# Designing a minibinder against a Halobiforma DUF7344 protein

The surface this binder covered was a helical patch of a DUF7344 domain-containing protein from Halobiforma, with hydrophobic side chains flanked by charged ones. The 64-residue minibinder met it mainly through its first and fourth helices.

Target sequence, possibly a single domain of the protein: MPAPLERGYSNSLDESFRLLANYRRRCVLHCLRKNHSLTVSETARQIAAWERDCPLEDISGEAIRQITTNLYHTHLPKLENANLVEFDPSSKRIIACELPSFIATALELCAWEDYGDNSHRN

Starting binder: SLKEKAYKLIDDFAKVDPEAGDEFREALDKDESYKEIREKVKESGYHSPAYKILLKVMKAVFKN

Every structure and binding outcome here came from computation, and none was measured. A script chose the substitutions and applied them to the baseline, meaning the best design up to that point. Substitutions always refer to the binder.

## 1. L2W, F13W and P49W

Combining L2W, F13W and P49W decreased predicted affinity sharply. In the baseline, binder L2 and F13 on helix 1 touched target L109 and F17 respectively, while binder P49 on helix 4 met target R18. The variant could not be placed reliably. The bulky tryptophans may have crowded the interface, but their separate effects were unresolved.

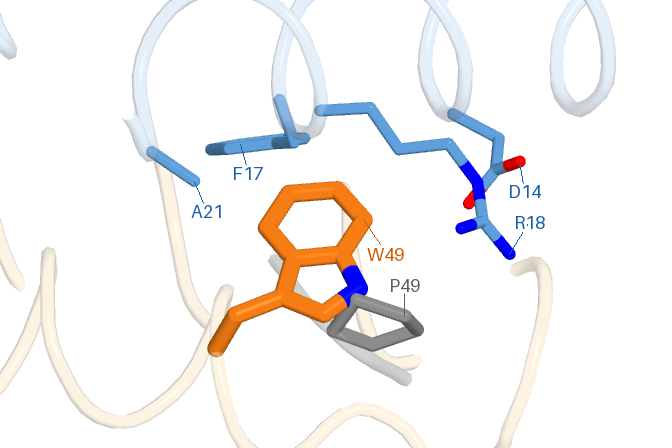
P49W laid onto the earlier pose near target D14, F17, R18 and A21, with the old side chain gray, the new one orange and target residues blue. In every panel, a dashed line is a polar contact in that particular model; the text follows the consensus of the predictions, so the two can differ.

## 2. I53D

With I53D on helix 4, predicted affinity decreased. The isoleucine had rested against target F17 and C110, and the aspartate variant gave no dependable binding pose. A plausible reason was the cost of stripping water from a carboxylate in these largely nonpolar surroundings.

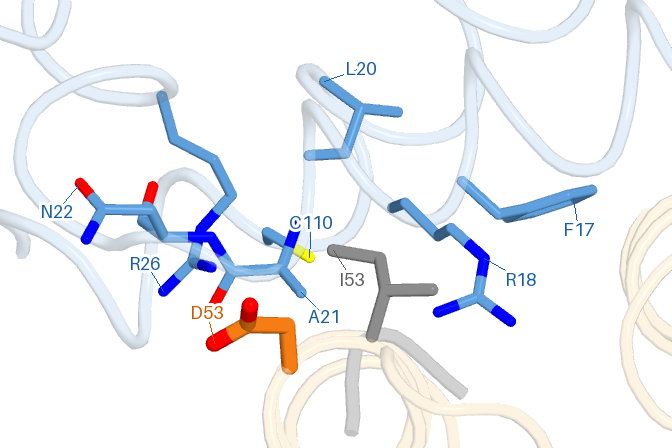
I53D laid onto the earlier pose, near target F17, L20, A21 and C110.

## 3. D12V

D12V, on helix 1, brought a large increase in predicted affinity. Aspartate had touched only target L13, whereas valine also reached target F17 and F102. Elsewhere, binder V16 picked up target F17, binder K52 met target A21, and binder S48 formed a hydrogen bond to target R18. Replacing a charge with a small hydrophobic group probably suited this greasy cluster. This design became the baseline.

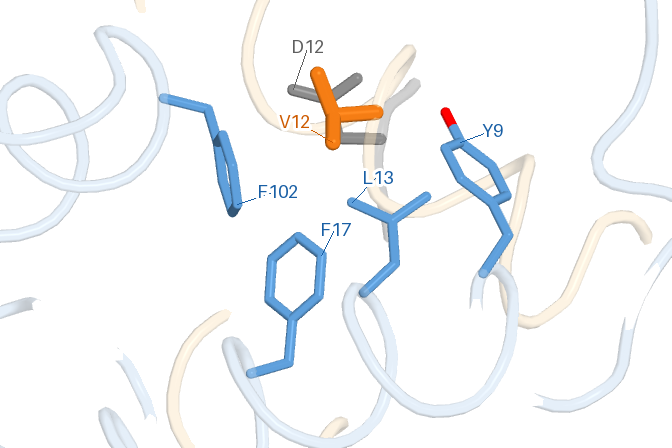
D12V beside target Y9, L13, F17 and F102.

## 4. F13W, K15T and A50V

Predicted affinity fell steeply with F13W, K15T and A50V. Binder F13 and A50 had contacted target F17 from different helices, and binder K15 had lain against target L13. No trustworthy pose emerged. Enlarging both neighbors of target F17 could have overfilled the site, though shortening the lysine might also have mattered.

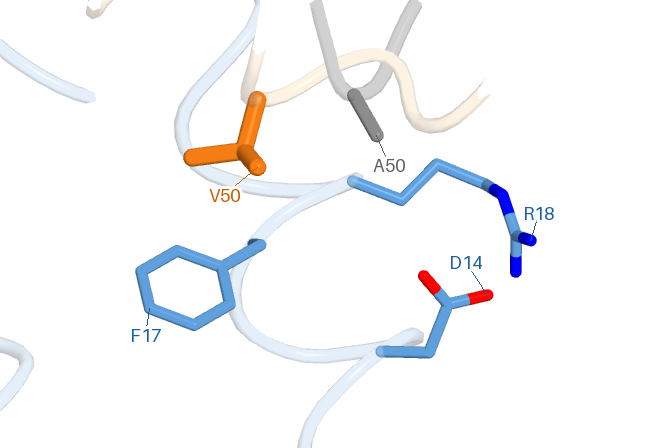
A50V with target D14, F17 and R18.

## 5. L2A

The single substitution L2A decreased predicted affinity greatly. Binder L2, near the start of helix 1, had touched target L109, and with alanine the binder's placement became uncertain. Lost hydrophobic cover or weaker support for the helix could have contributed, but that small contact did not explain so large an effect.

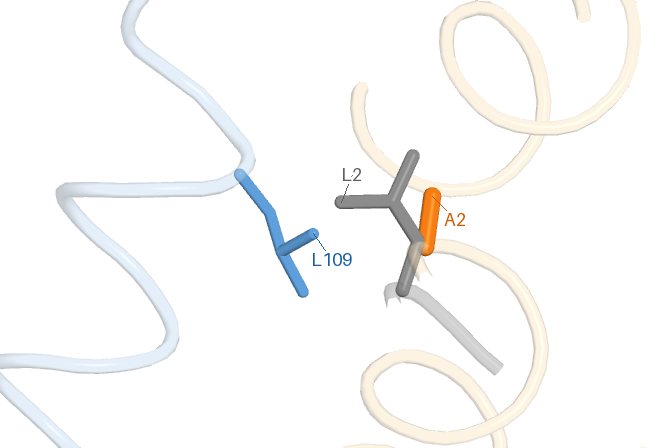
L2A next to target L109.

## 6. K5A, A50V and I53V

Together, K5A, A50V and I53V caused a large decrease in predicted affinity. Binder K5 on helix 1 had lain along target T105, E108 and L109, forming a salt bridge with E108. On helix 4, binder A50 had touched target F17, and binder I53 had met target F17 and L20. With no reliable pose, the loss could not be traced to any one substitution.

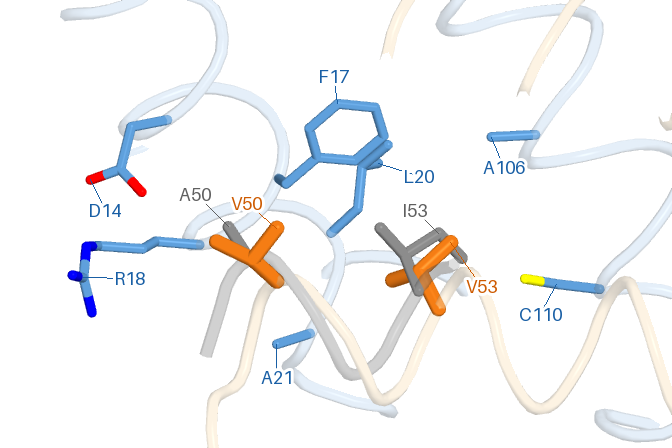
I53V and A50V among target F17, R18, L20 and A21.

## 7. L2I, F13Y and P49L

A design carrying L2I, F13Y and P49L showed a steep decrease in predicted affinity. The original residues had contacted target L109, F17 and R18, respectively, and the new complex could not be modelled with confidence. The substitutions moved a branch point, added a hydroxyl and removed a proline's backbone constraint, any of which might have disturbed the fit.

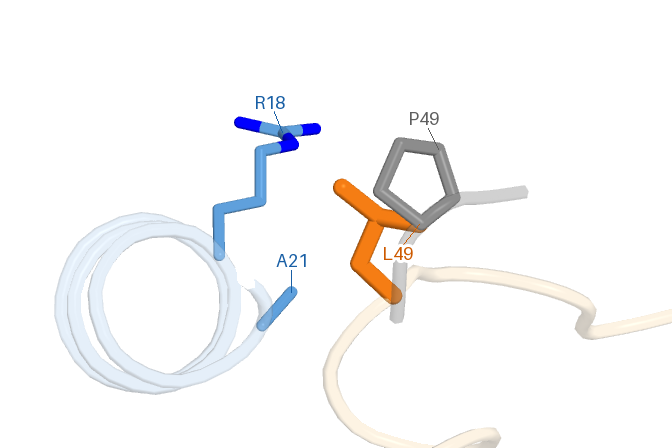
P49L beside target R18 and A21.

## 8. V57F

V57F on helix 4 decreased predicted affinity by a wide margin. Valine had touched target L109, while phenylalanine reached target F17, L20, A106 and C110, and the binder shifted. Binder L9 gained target L109 and binder I53 gained target A21, but binder V12 and V16 both lost target F17, and binder K5 lost target L109. The ring seemed to make room for itself at the expense of helix 1.

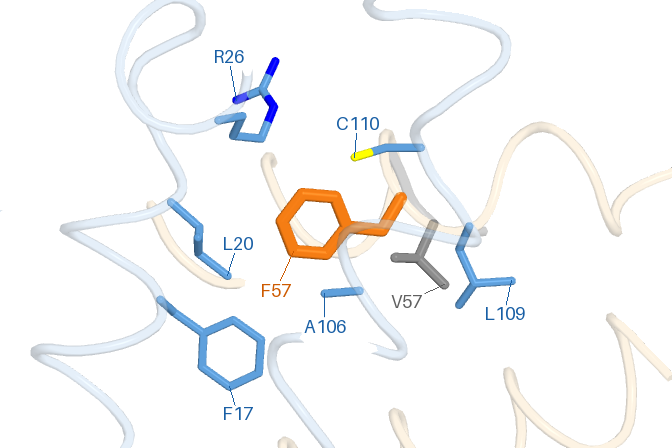
V57F among target F17, L20, A106, L109 and C110.

## 9. V57A

Predicted affinity decreased with V57A. Alanine still touched target L109, and new contacts joined binder A60 to that leucine and binder P49 to target A21. However, binder V16 lost target D14 and F17, and the hydrogen bond from binder S48 to target R18 disappeared. Since larger and smaller residues had both fared worse, valine's size probably helped seat the binder.

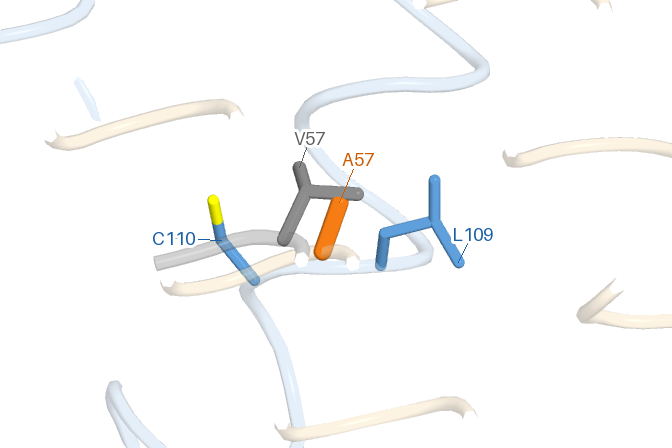
V57A near target L109 and C110.

## 10. P49W

On its own, P49W produced a large decrease in predicted affinity. Proline had sat against target R18 near the start of helix 4, and tryptophan left the binding pose unresolved. The site may have needed proline's compactness or its rigid backbone. This substitution could have accounted for design 1, although that did not clear the other tryptophans.

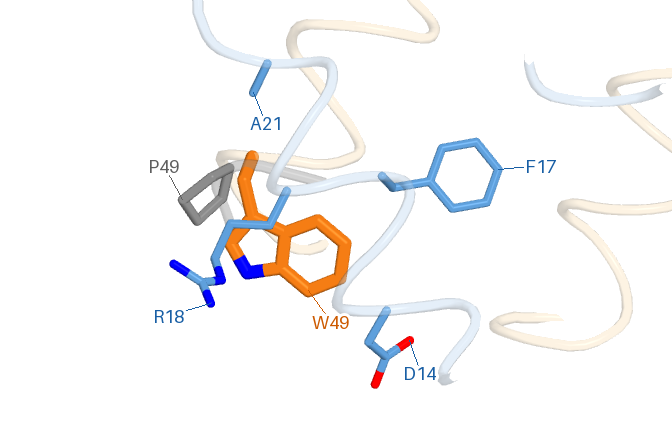
P49W with target D14, F17, R18 and A21.

## 11. I53L, L54M and K56L

I53L, L54M and K56L, all on helix 4, increased predicted affinity. Binder L53 kept the isoleucine's contacts with target F17 and L20 and added A21, while binder M54 only grazed target F17, which the leucine had contacted. Binder K56 had touched target R26 and C110 and formed a salt bridge with target D114. Its leucine replacement lay against target C110 and E113.

Removing a positive charge near target R26 may have helped, as may the reshaped side chain at binder position 53, but neither was tested alone. The gain came despite losing the salt bridge, binder S48's hydrogen bond and binder K52's contact with target A21. All three substitutions were carried forward.

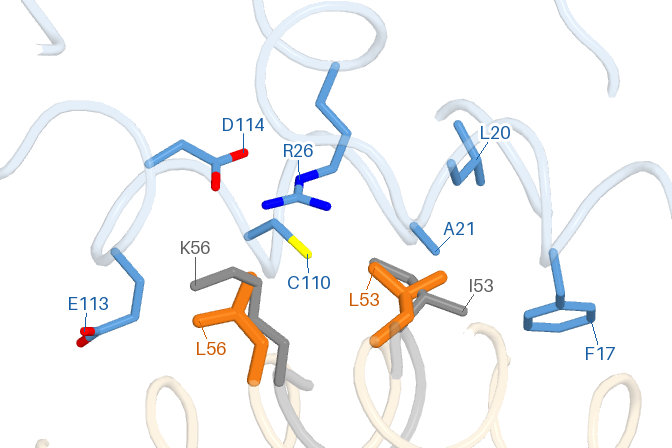
I53L and K56L with target F17, L20, A21, R26, C110, E113 and D114.

## 12. A50P

An increase in predicted affinity followed A50P. Alanine had touched target F17, and proline kept that contact while adding target R18. Proline is often tolerated in a helix's first turn, so it may have stiffened the start of helix 4 while offering more nonpolar surface. It joined the baseline.

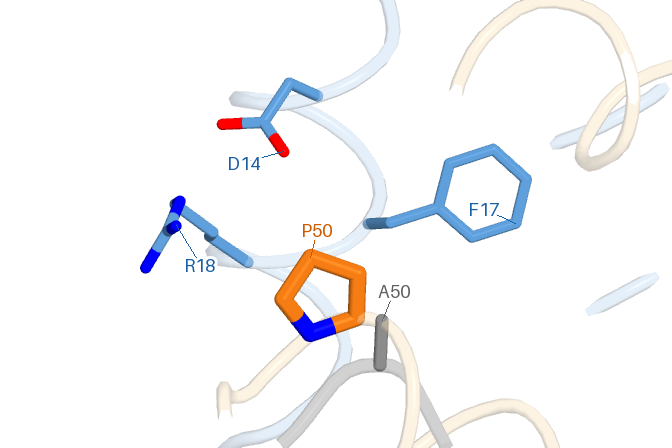
A50P beside target D14, F17 and R18.

## 13. K5A

K5A left predicted affinity essentially unchanged. Alanine retained the contact with target L109 but gave up target T105 and E108, including the salt bridge. That ion pair apparently contributed little, as is common when water competes for the charges. This cast suspicion on the other substitutions in design 6, though the baseline had since changed. Lysine stayed.

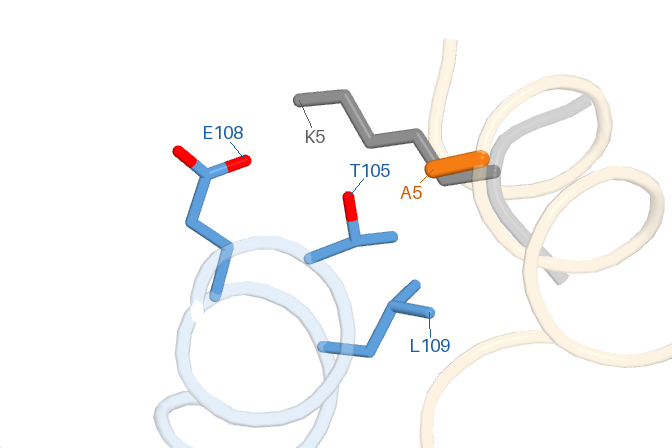
K5A with target T105, E108 and L109.

## 14. F13G, L56A and V57Y

With F13G, L56A and V57Y, predicted affinity dropped heavily. Binder F13 had met target F17, binder L56 had covered target C110 and E113, and binder V57 had touched target L109. No credible pose was obtained. Glycine could have loosened helix 1, alanine removed hydrophobic surface, and tyrosine resembled the ring tried in design 8, so several explanations remained open.

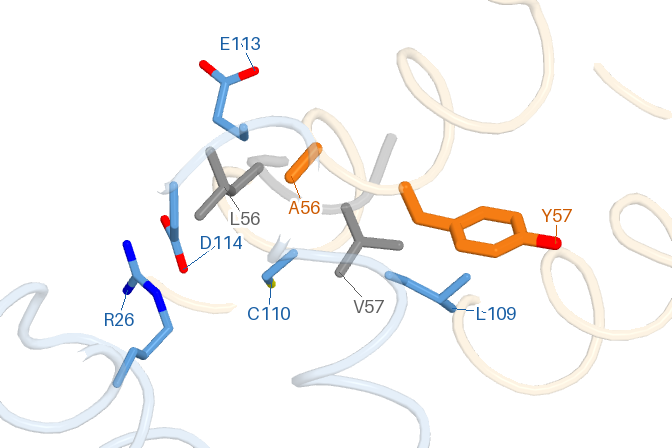
L56A and V57Y near target L109, C110 and E113.

## 15. L9F

L9F on helix 1 decreased predicted affinity substantially. Phenylalanine kept the leucine's contacts with target F17, F102 and A106 and added L109, while binder M54 lost touch with target F17. The ring may have been too bulky for this central position, although the contacts alone did not explain the size of the drop.

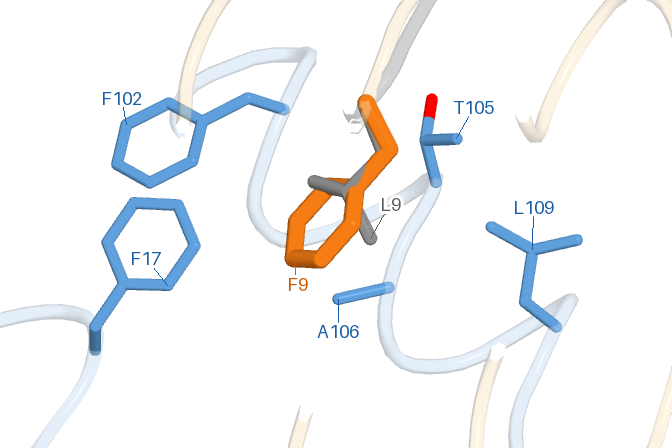
L9F among target F17, F102, A106 and L109.

## 16. K5M, L9V and F62V

Predicted affinity increased with K5M, L9V and F62V. Binder M5 followed the lysine's path along target T105, E108 and L109, without the salt bridge. Binder V9 kept target F17 and A106 and exchanged F102 for T105. Binder position 62, in a loop, made no consistent target contact before or after.

Binder A60 gained target L109 as binder L2 and V57 lost it, and binder K63 lost a salt bridge with target E113. A smaller residue at position 9 and an uncharged one at 5 may have let the helices settle better, but the credit could not be divided. This design became the baseline.

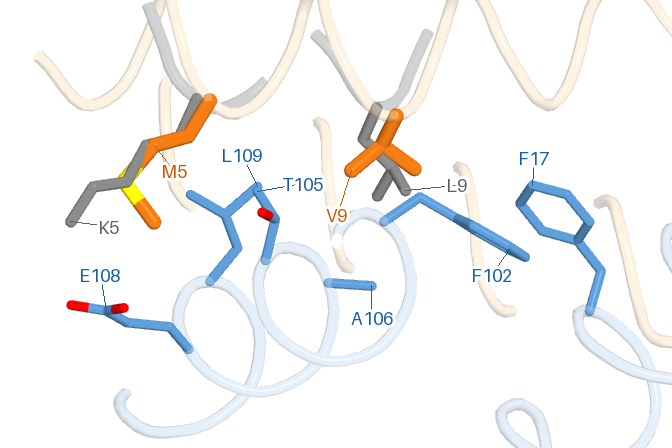
L9V and K5M with target F17, F102, T105, A106, E108 and L109.

## 17. F13M

Introducing F13M on helix 1 decreased predicted affinity. Methionine still touched target F17, but binder L53 lost target A21. A flexible chain probably supported the interface less well than the rigid phenyl ring. Tryptophan, tyrosine and glycine had appeared here only in combinations, so their individual effects remained unknown.

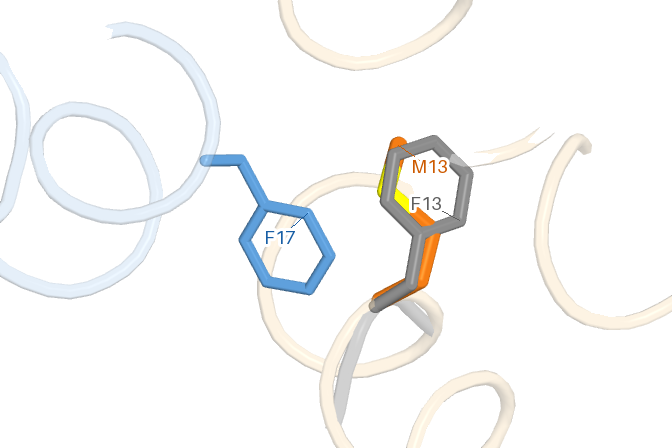
F13M against target F17.

## 18. Y46F, Y51L and L56H

The combination Y46F, Y51L and L56H decreased predicted affinity strongly. Neither binder position 46, in a loop, nor 51, on helix 4, contacted the target consistently before or after. Binder H56 kept the leucine's contact with target C110, added E113 and formed a hydrogen bond to target D114. Yet the pose shifted, and binder A60 lost target L109. Either the polar histidine or changes within the binder's fold could have been responsible.

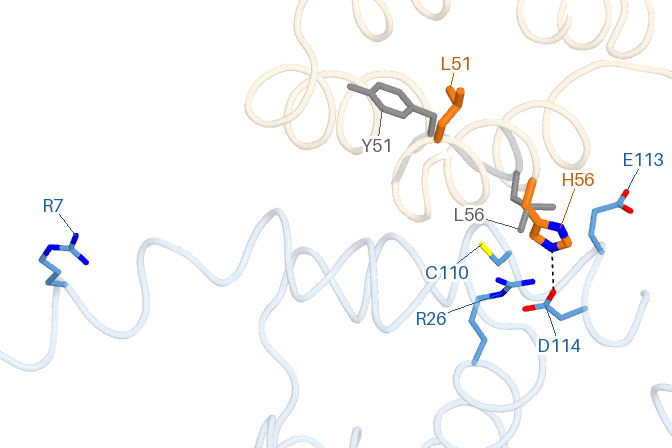
L56H and Y51L with target R7, R26, C110, E113 and D114.

## The overall best and what the target wanted

Design 16 ranked highest, with a confidently modelled interface and a large increase in predicted affinity over the start. It carried K5M, L9V, D12V, A50P, I53L, L54M, K56L and F62V.

Final binder: SLKEMAYKVIDVFAKVDPEAGDEFREALDKDESYKEIREKVKESGYHSPPYKLMLLVMKAVVKN

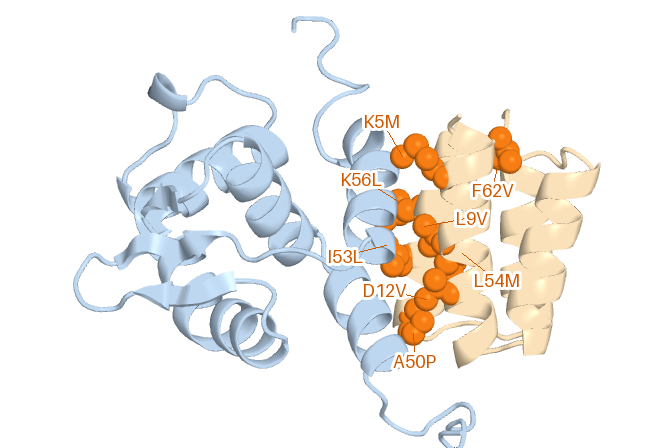
The whole final complex, with the target pale blue, the binder pale orange and side chains that differ from the start as orange spheres.

The predictions favored a snug hydrophobic surround for target F17, supplied by binder V9, V12, F13, V16, P50, L53 and M54. The clearest support from single substitutions was for valine at 12, phenylalanine at 13, and prolines at 49 and 50, beside target R18.

Around this center, the preferred design placed binder M5 and A60 against target L109, binder L56 against target C110, and binder K59 in a salt bridge with target E113. The methionine and leucine, like V9, L53 and M54, were supported only in combinations. Binder L2 and V57 appeared worth keeping, although neither touched target L109 in the final model.

The predictions argued against large aromatics at binder positions 9, 49 and 57, aspartate at 12 or 53, and alanine at 2 or 57. They favored moderately sized nonpolar side chains that preserved the seating of both helices over extra bulk or additional polar contacts at the rim.